# Antibody Fv edits against a Nonomuraea jiangxiensis luciferase domain-containing protein

The starting design is an antibody Fv modelled against a helical surface of a luciferase domain-containing protein from Nonomuraea jiangxiensis.

Target sequence: MGRVTRRHPAVREPAFPYAAQAIDSLRSWPALAPAHHDNGVVFTAEDREIVRFNGRGTAHLHLTRPVLDRLMDVLAKSVHLGLATEPGWVVISLEDSMDLHALLALVSVAIKANAEPPAEETVTDGMTSRG

Starting design: VH: EVQLVESGGGLMRPGGSLKLSCAASGFDFDFSNLSWVRQTPEKRLEWVAYIKFFGDETYYADTEKGRFTISRDNAKNTLYLQLSSLKIEDTAMYYCVRSEVIPGLMDYWGQGTSVTVSS VL: DIKMTQSPSSMYASLGERVTFTCKASQDIGTVLSWFQQRPGKSPKTLIYRADRLDDGVPSRFSGSGSGQDYSLTISSLEYEDMGVYFCLQNNLTRWTFGGGTKLELK

Here is the predicted structure of the unmutated complex.
């Protein structure tokens, strides 16, 4: 049963191609540092966990409670949401390229959200300090 | 209801400067990406500048680099475009455009403000 | 830069006719494409986002389709108020690019 292989065996299609693409993209982001676990990868910014991938087709994203409350309507109409398990976190099922693009945009939001103090310390008079 | 109201346009001579404003309401301004887009007298649409939510990241069309500055005041819900070293080809209707932080969702357009540059 | 090529540049059609506009991207844009209409003397108004999703209040005679590099907008039965210019827009990457527009006029 020998034959010339049509493809080199090292070229493989991932079980979760959008999660794989997200991980590949996020590895190049200077604000993020990867940490590997038995079945996944977590990206951190300044020692805060930003997004977790657990070897399945989902991303667990730390938006923080105040940001998640402000973005919930946008999320509900734009991504495939999974069951939330932690306050301030959202689970996104990466089922198509739109989920992938949305996740990458939201990681940028999450990095900024985690770089600032909690919302109860935000200036109350309409002036917002920006970094 | 989303509202975007541009102002500050006018008749200018080449080499002049002008600051456009866009007053916004009816949406979460801080968590919005904002753009300036212009429409030439030939009705072609040209992206001019883009500022991400919170305002730290800005992007400019290559032809506008160094002459225009986009900025935002989140406390006043206002977007700005500083036009400098104006040229005749900058003559256009300038639109403020609001986008969600997630790409590919609805974009909302203002009514536009007219800039005319002539000798 | 991503180039967006719209065709035709102009079109005449009769009331009740089915019309289709096309938009080609110079590379895959991942369905992050909008269609918008500019009626005479008015500012642009978005009709379709994400290639095939209608905004609330947009008549169901409008539909979008496409993926990768090739996209289209269809009006199933042309009405008088559909007169104007139709543009495509990609805003997926670091900069926006617009198609050149298709002017729709009634016969």
């Amino acid at each position: 049963m020998g034959r010339v292989t049509r493809r080199h065996p090292a070229v493989r299609e991932p079980a979760f191609p959008y999660a794989a693409q997200a991980i590949d993209s996020l590895r190049s982001w200077p604000a993020l540092a990867p940490a590997h676990h038995d079945n996944g990868v977590v990206f951190t910014a300044e020692d805060r966990e930003i997004v977790r991938f657990n070897g399945r087709g989902t991303a667990h994203l730390h938006l923080t409670r105040p940001v998640l409350d402000r973005l919930m309507d946008v999320l509900a109409k734009s991504v495939h949401l999974g069951l939330a398990t932690e306050p301030g976190w959202v689970v996104i099922s990466l089922e198509d390229s739109m989920d992938l693009h949305a996740l990458l945009a939201l990681v940028s939001v999450a990095i900024k959200a985690n770089a600032e103090p909690p919302a109860e310390e935000t200036v109350t008079d309409g002036m917002t300090s920006r970094g | 209801e989303v509202q975007l109201v541009e102002s500050g346009g006018g008749l200018m001579r080449p080499g002049g400067s002008l600051k456009l404003s866009c007053a916004a309401s009816g949406f979460d301004f801080d968590f919005s990406n904002l753009s300036w887009v212009r429409q030439t007298p030939e009705k072609r649409l040209e992206w001019v500048a883009y500022i991400k939510f919170f305002g730290d990241e800005t992007y400019y069309a290559d032809t506008e680099k160094g002459r225009f500055t986009i900025s935002r005041d989140n406390a006043k819900n206002t977007l700005y475009l500083q036009l400098s070293s104006l040229k005749i080809e900058d003559t256009a209707m300038y639109y403020c455009v609001r986008s969600e932080v997630i790409p590919g969702l609805m974009d909302y357009w203002g009514q536009g403000t007219s800039v005319t540059v002539s000798s | 830069d991503i180039k967006m090529t719209q065709s035709p540049s102009s079109m005449y059609a009769s009331l009740g006719e089915r019309v289709t506009f096309t938009c080609k991207a110079s590379q895959d844009i991942g369905t992050v494409l909008s269609w918008f209409q500019q009626r005479p003397g008015k500012s642009p108004k978005t009709l379709i986002y994400r290639a095939d999703r209608l905004d609330d209040g947009v008549p169901s005679r409008f539909s979008g389709s496409g993926s990768g590099q090739d996209y289209s907008l269809t009006i199933s039965s042309l009405e008088y108020e559909d007169m104007g210019v139709y543009f495509c827009l990609q805003n997926n990457l670091t900069r926006w690019t617009f198609g050149g527009g298709t002017k729709l006029e009634l016969k």

Binder residues carry H: or L: for the heavy or light chain, numbered sequentially along each; unprefixed residues are the target's. All structures are computed, and binding changes reflect a model's assessment of each interface rather than measurement.

In CDR-H1, H:Asp28 and H:Asp30 form salt bridges with Arg70, while H:Phe31 lies against Val67, Arg70, Leu71 and Val109. CDR-H2 meets Val109 and Lys112. CDR-H3 covers a largely hydrophobic patch including Leu71, Val74, Ala102 and Leu106, and the light chain reaches Ser78 and Met98. The reference is the best design so far, initially this one.

## Trial 1: H:p.Asn33Thr, H:p.Lys52Tyr, H:p.Asp56Gly, L:p.Asn92Asp

These edits likely make the binder much looser than the reference. H:Tyr52 gains Ala105 and L:Asp92 hydrogen-bonds to Ser97, but H:Gly56 cannot keep the Lys112 salt bridge. Position H:33 stays out of contact. The pose shifts, separating H:Asp30 from Arg70 and H:Val101 from Leu71, so the cost may lie in the overall rearrangement.

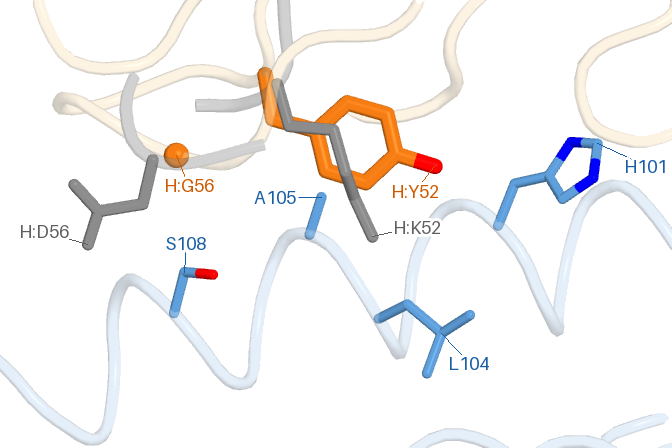
H:p.Lys52Tyr and H:p.Asp56Gly near Ala105 and Ser108, the old binder overlaid on the new pose, with old side chains gray, new ones orange and target residues blue. Only one of the repeated predictions is pictured each time, with dashes for its possible hydrogen bonds; some don't hold up in repeat predictions, and the text doesn't count them.

## Trial 2: H:p.Glu100Thr, H:p.Ile102Val, L:p.Thr31Val, L:p.Arg50His

With these edits in place, the binder is predicted to fall far below the reference. In a shifted pose, H:Thr100 keeps Val74 and L:Val31 meets Asp96, but H:Val102 loses Val74 and Leu106. The shorter L:His50 drops arginine's hydrogen bond to the Ser78 backbone, one plausible contributor.

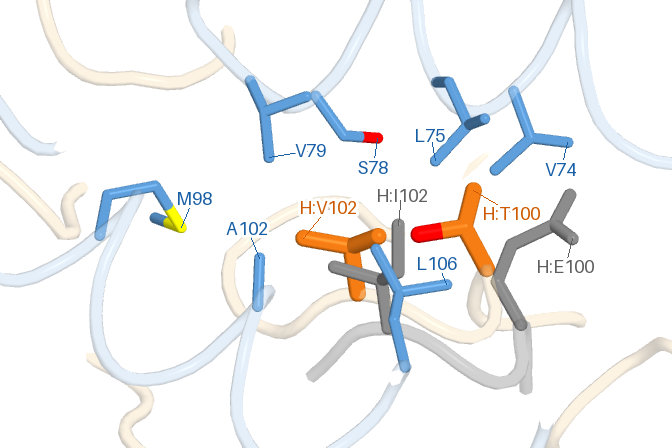
H:p.Ile102Val and H:p.Glu100Thr beside Val74, Ser78 and Leu106.

## Trial 3: H:p.Pro103Glu, H:p.Leu105Ile

The H:p.Pro103Glu, H:p.Leu105Ile variant is a much weaker predicted binder than the reference. The original residues rest against His101 and Ser78, respectively; the variant cannot be placed reliably. Removing proline's backbone constraint may unsettle CDR-H3, though neither edit is isolated.

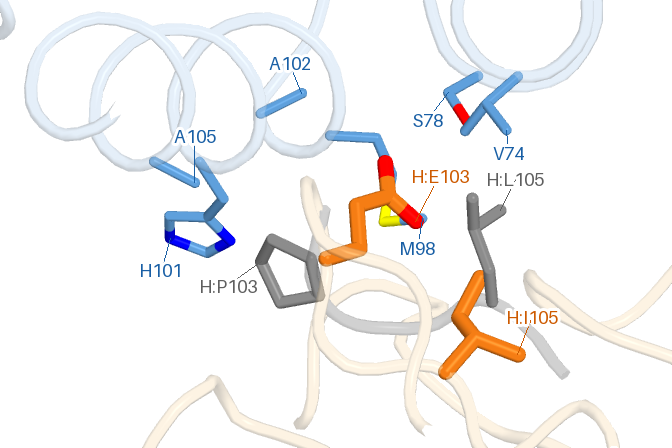
H:p.Pro103Glu and H:p.Leu105Ile near Ser78, His101 and Ala102.

## Trial 4: H:p.Phe53Trp, L:p.Val32Arg

H:p.Phe53Trp with L:p.Val32Arg likely loosens binding greatly relative to the reference. H:Phe53 originally lies against Val109 and Lys112, and L:Val32 against Met98. Both replacements are bulkier and one adds charge, but without a dependable pose, crowding remains conjecture.

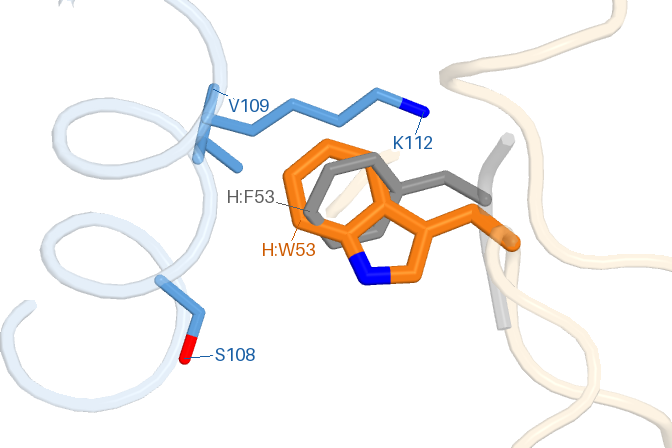
H:p.Phe53Trp beside Ser108, Val109 and Lys112.

## Trial 5: H:p.Asp28Glu, H:p.Asp56Asn

With H:p.Asp28Glu and H:p.Asp56Asn, the binder is expected to underperform the reference badly. H:Glu28 still pairs with Arg70, while neutral H:Asn56 leaves Lys112. The pose moves, bringing L:Tyr49 to Lys77 but breaking the H:Asp30 salt bridge and the H:Val101 contact with Leu71. Chemically mild edits can apparently displace the whole interface.

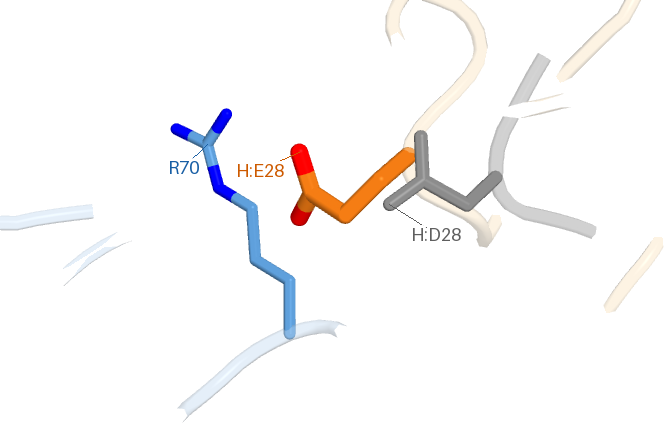
H:p.Asp28Glu beside Arg70.

## Trial 6: H:p.Asp28Glu, H:p.Phe53Leu, H:p.Phe54Ile, L:p.Asn92Leu

Set against the reference, this variant is a weaker predicted binder. H:Glu28 retains Arg70 and L:Leu92 settles against His101 as the pose shifts. In CDR-H2, H:Leu53 keeps Val109 but loses Lys112, which H:Ile54 only grazes. Reduced cover of the lysine's hydrocarbon stem may explain the decline.

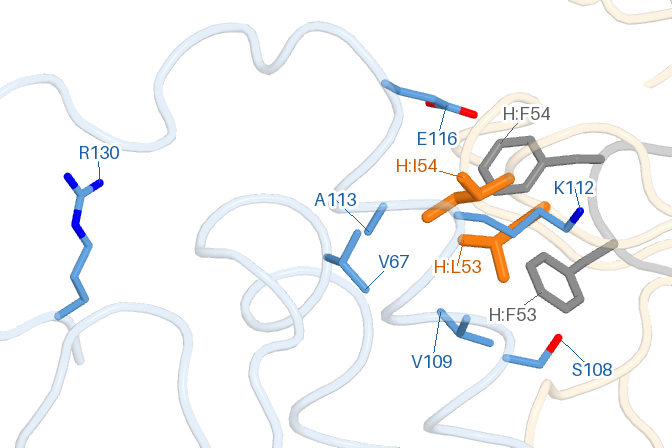
H:p.Phe53Leu and H:p.Phe54Ile near Val109 and Lys112.

## Trial 7: H:p.Phe31Leu, L:p.Arg50Pro

H:p.Phe31Leu with L:p.Arg50Pro likely yields a far looser binder than the reference. In the altered pose, H:Leu31 holds only Arg70. L:Pro50 keeps Met98 but cannot donate a hydrogen bond to Ser78. As in trial 2, replacing this CDR-L2 arginine accompanies the loss of H:Phe53 from Lys112 and H:Leu105 from Ser78, suggesting that it steadies the pose.

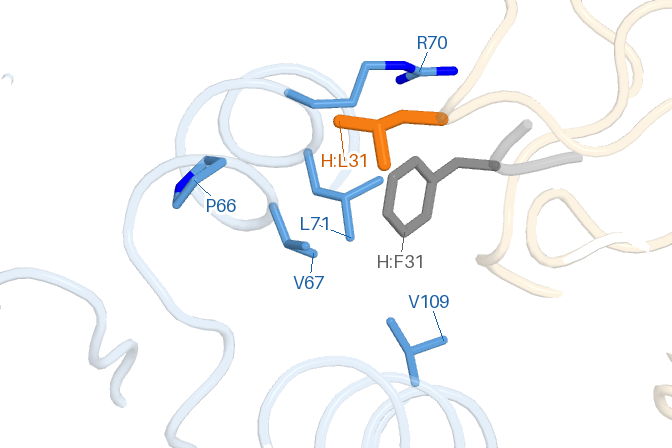
H:p.Phe31Leu among Val67, Arg70, Leu71 and Val109.

## Trial 8: H:p.Asp56Gln, H:p.Ile102Val

With H:p.Asp56Gln and H:p.Ile102Val, the binder is predicted to outperform the reference, and both edits carry forward. H:Val102 keeps isoleucine's contacts with Val74, Ser78, Ala102 and Leu106, while H:Gln56 merely brushes Lys112. The contacts do not explain the gain, but that salt bridge appears dispensable, and valine alone seems an unlikely cause of trial 2's decline.

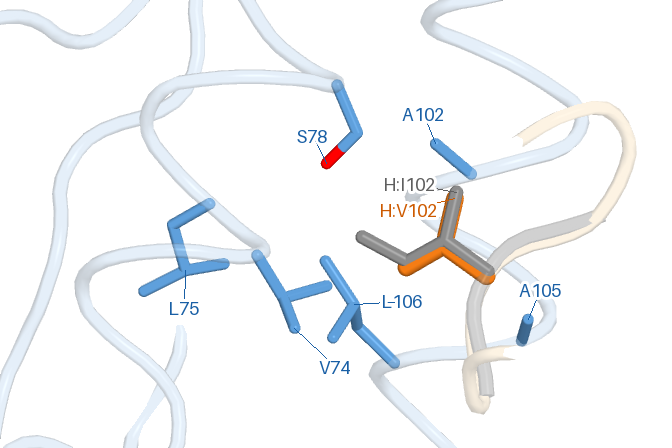
H:p.Ile102Val among Val74, Ser78, Ala102 and Leu106.

## Trial 9: H:p.Phe31Leu, H:p.Met106Gly

The H:p.Phe31Leu, H:p.Met106Gly variant is a stronger predicted binder than the reference and replaces it. H:Leu31 keeps Arg70 and Leu71 while giving up Val67 and Val109, and H:Pro103 loses His101. Position H:106 has no steady target contact either way, so glycine might act through CDR-H3's shape. Leucine's tolerance here casts more suspicion on L:Pro50 in trial 7.

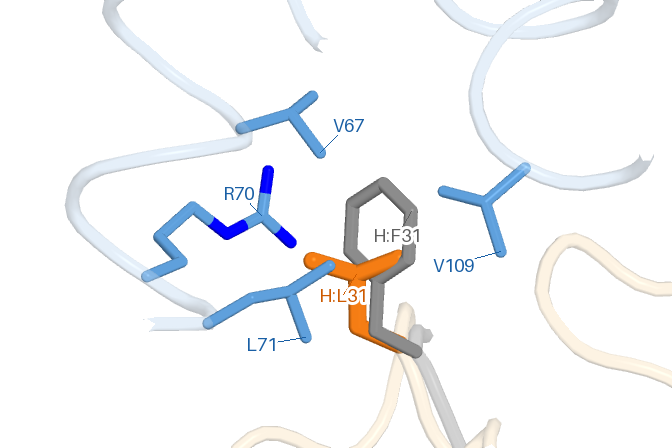
H:p.Phe31Leu with Val67, Arg70, Leu71 and Val109.

## Trial 10: H:p.Asp30Val, H:p.Val101Gly, L:p.Val32Ala, L:p.Tyr49Met

These edits likely leave the binder far looser than the reference. No trustworthy pose emerges. In the reference, H:Asp30 and L:Val32 touch the target only lightly, framework L:Tyr49 meets Lys77, and H:Val101 spans Leu71 and Val109. Glycine removes that hydrophobic side chain, a plausible but unisolated cause.

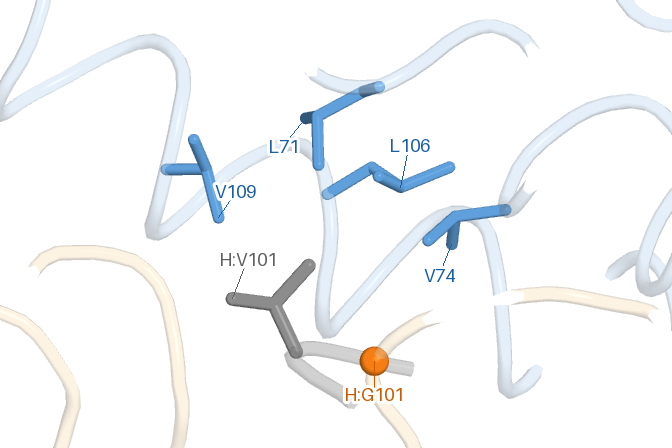
H:p.Val101Gly near Leu71 and Val109, with the variant overlaid on the reference pose.

## Trial 11: H:p.Leu31Val, H:p.Leu105Trp

With H:p.Leu31Val and H:p.Leu105Trp, the binder is expected to trail the reference widely. Its placement is uncertain. Valine may be too short to follow leucine to Arg70 and Leu71, or tryptophan too large for the spot H:Leu105 occupies by Lys77 and Ser78.

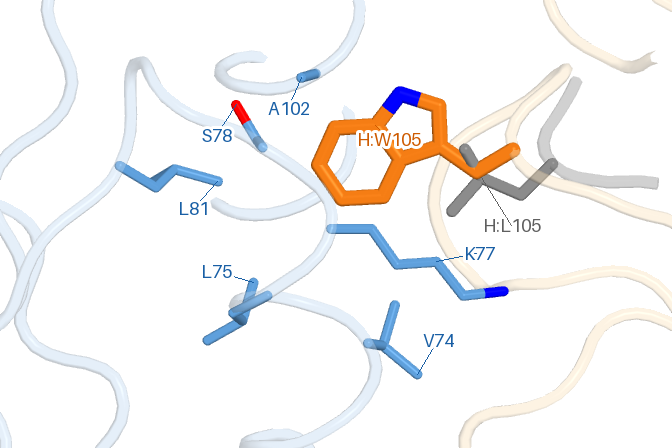
H:p.Leu105Trp near Val74, Lys77 and Ser78.

## Trial 12: H:p.Lys52Ser, H:p.Leu105Met, L:p.Gly30Glu, L:p.Asn92Leu

This variant and the reference are roughly equivalent predicted binders, so the reference stays. In CDR-L1, L:Glu30 hydrogen-bonds to His101, which glycine only skims; L:Leu92 and H:Pro103 also engage that histidine. H:Met105 keeps Ser78 but loses Lys77, and H:Ser52 gives up a faint Ser108 contact. Gains and losses may cancel.

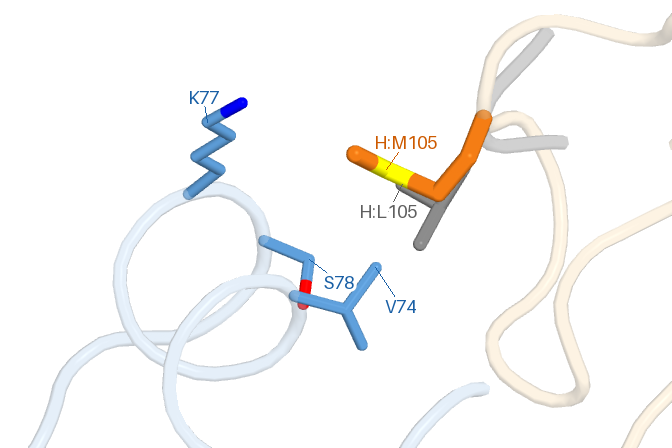
H:p.Leu105Met beside Val74, Lys77 and Ser78.

## Trial 13: H:p.Phe54Asp, H:p.Leu105Asn, L:p.Gly30Glu, L:p.Asn92Leu

These edits likely make the binder tighter than the reference, and all carry forward. H:Asn105 replaces leucine's packing with a hydrogen bond to Ser78, and L:Glu30 bonds to Ser97 and His101, while L:Leu92 stays marginal. H:Asp54 lies against Lys112, complementary in charge although no salt bridge appears. H:Asp30 regains its Arg70 bridge and H:Pro103 regains His101, but H:Val102 loses Ser78 and Ala102. Trial 12 shares the light-chain edits, so the heavy-chain differences probably tip the balance.

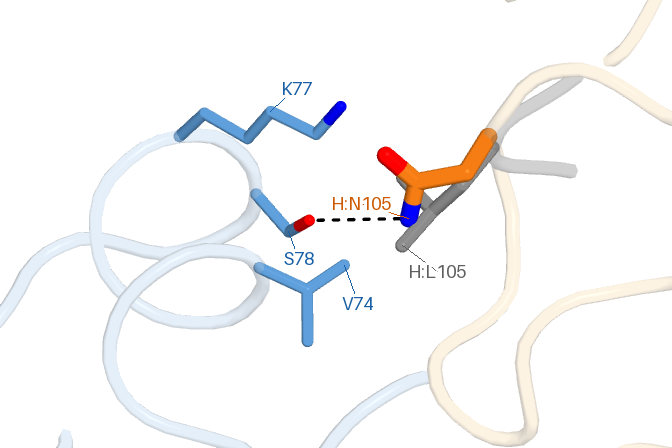
H:p.Leu105Asn beside Val74, Lys77 and Ser78.

## Trial 14: H:p.Leu31Ile, H:p.Glu100Pro, H:p.Pro103Ala, L:p.Val32Tyr

With these edits, the binder is predicted to fall well short of the reference. No reliable pose remains for comparison. The edits alter contacts with Arg70 and Leu71, Val74, His101 and Ala102, and Met98, respectively. Adding one proline and removing another could reshape CDR-H3.

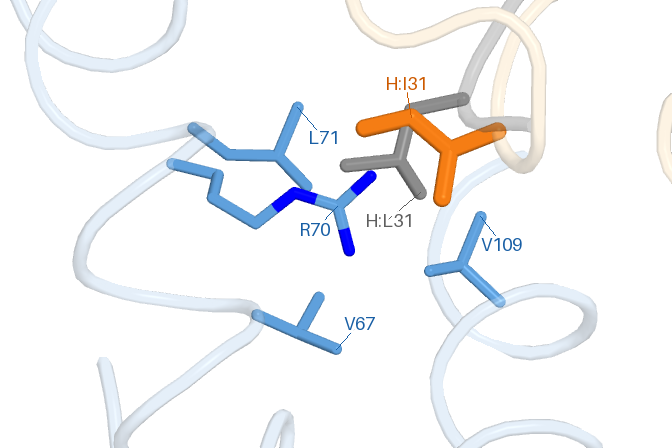
H:p.Leu31Ile near Arg70 and Leu71, with the variant overlaid on the reference pose.

## Trial 15: H:p.Pro103Val, L:p.Val32Ala

The H:p.Pro103Val, L:p.Val32Ala variant is a far weaker predicted binder than the reference. It too lacks a credible placement. H:Pro103 sits against His101 and Ala102, whereas L:Val32 only brushes Met98. Valine preserves hydrophobicity at H:103 but not the ring constraint, which may matter more, though the light-chain edit could also contribute.

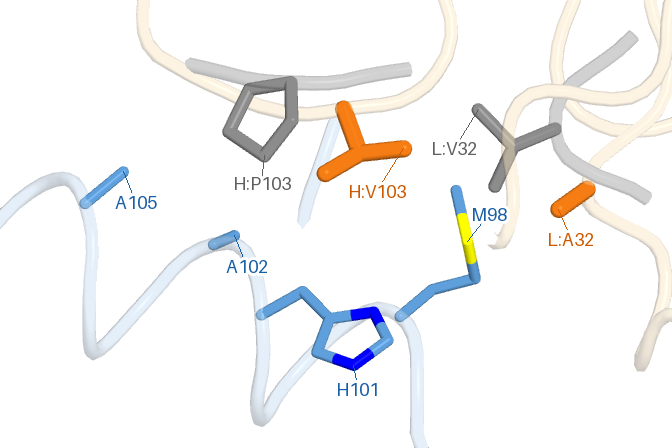
H:p.Pro103Val and L:p.Val32Ala near Met98, His101 and Ala102.

## Trial 16: H:p.Phe53Asn, H:p.Glu100Met

H:p.Phe53Asn with H:p.Glu100Met likely makes the binder much looser than the reference. H:Met100 preserves the Val74 contact. Where phenylalanine covers Ser108, Val109 and Lys112, small, polar H:Asn53 scarcely reaches Val109, making lost packing the likelier explanation.

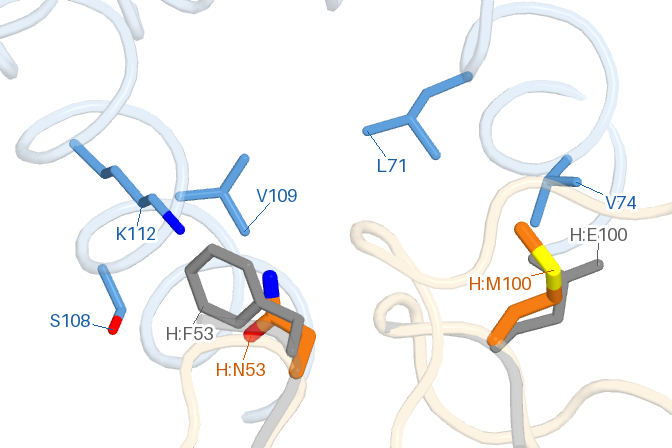
H:p.Phe53Asn and H:p.Glu100Met near Val74, Val109 and Lys112.

## What the predictions favor

The best design comes from trial 13 and retains the edits of trials 8 and 9. It has a confidently modelled interface and far stronger predicted binding than the start.

Final design: VH: EVQLVESGGGLMRPGGSLKLSCAASGFDFDLSNLSWVRQTPEKRLEWVAYIKFDGQETYYADTEKGRFTISRDNAKNTLYLQLSSLKIEDTAMYYCVRSEVVPGNGDYWGQGTSVTVSS VL: DIKMTQSPSSMYASLGERVTFTCKASQDIETVLSWFQQRPGKSPKTLIYRADRLDDGVPSRFSGSGSGQDYSLTISSLEYEDMGVYFCLQNLLTRWTFGGGTKLELK

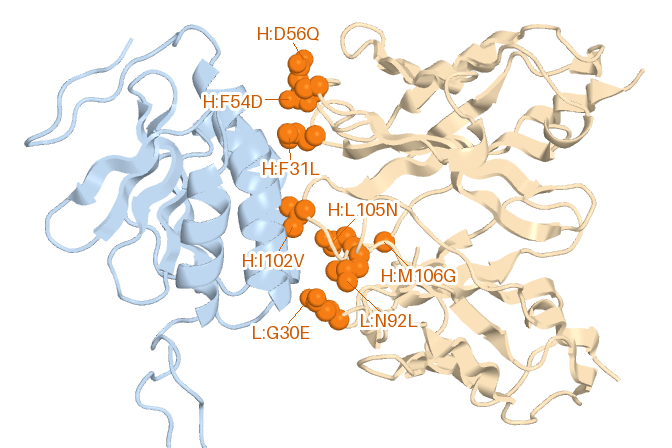
The final complex, with the target pale blue, the binder pale orange and side chains that differ from the start as orange spheres.

The predictions favor a hydrophobic center: H:Leu31 and H:Val101 at Leu71, H:Val102 at Val74 and Leu106, H:Phe53 over Val109 and Lys112, and H:Pro103 against His101 and Ala102. Around it they favor polar partners: acidic H:Asp28 and H:Asp30 for Arg70, H:Asn105 and L:Arg50 for Ser78, L:Glu30 for Ser97 and His101, and L:Arg53 for the Lys77 backbone. Aspartate is acceptable at H:54, and H:56 needs no charge.

Every variant replacing H:Phe53, H:Glu100, H:Pro103, L:Val32 or L:Arg50 has weaker predicted binding, as do those with glycine at H:101, tryptophan at H:105 or a β-branched residue at H:31. Since edits always come in groups, these are cautions rather than individual verdicts. Above all, the predictions favor avoiding combinations that displace the pose, even when they add contacts.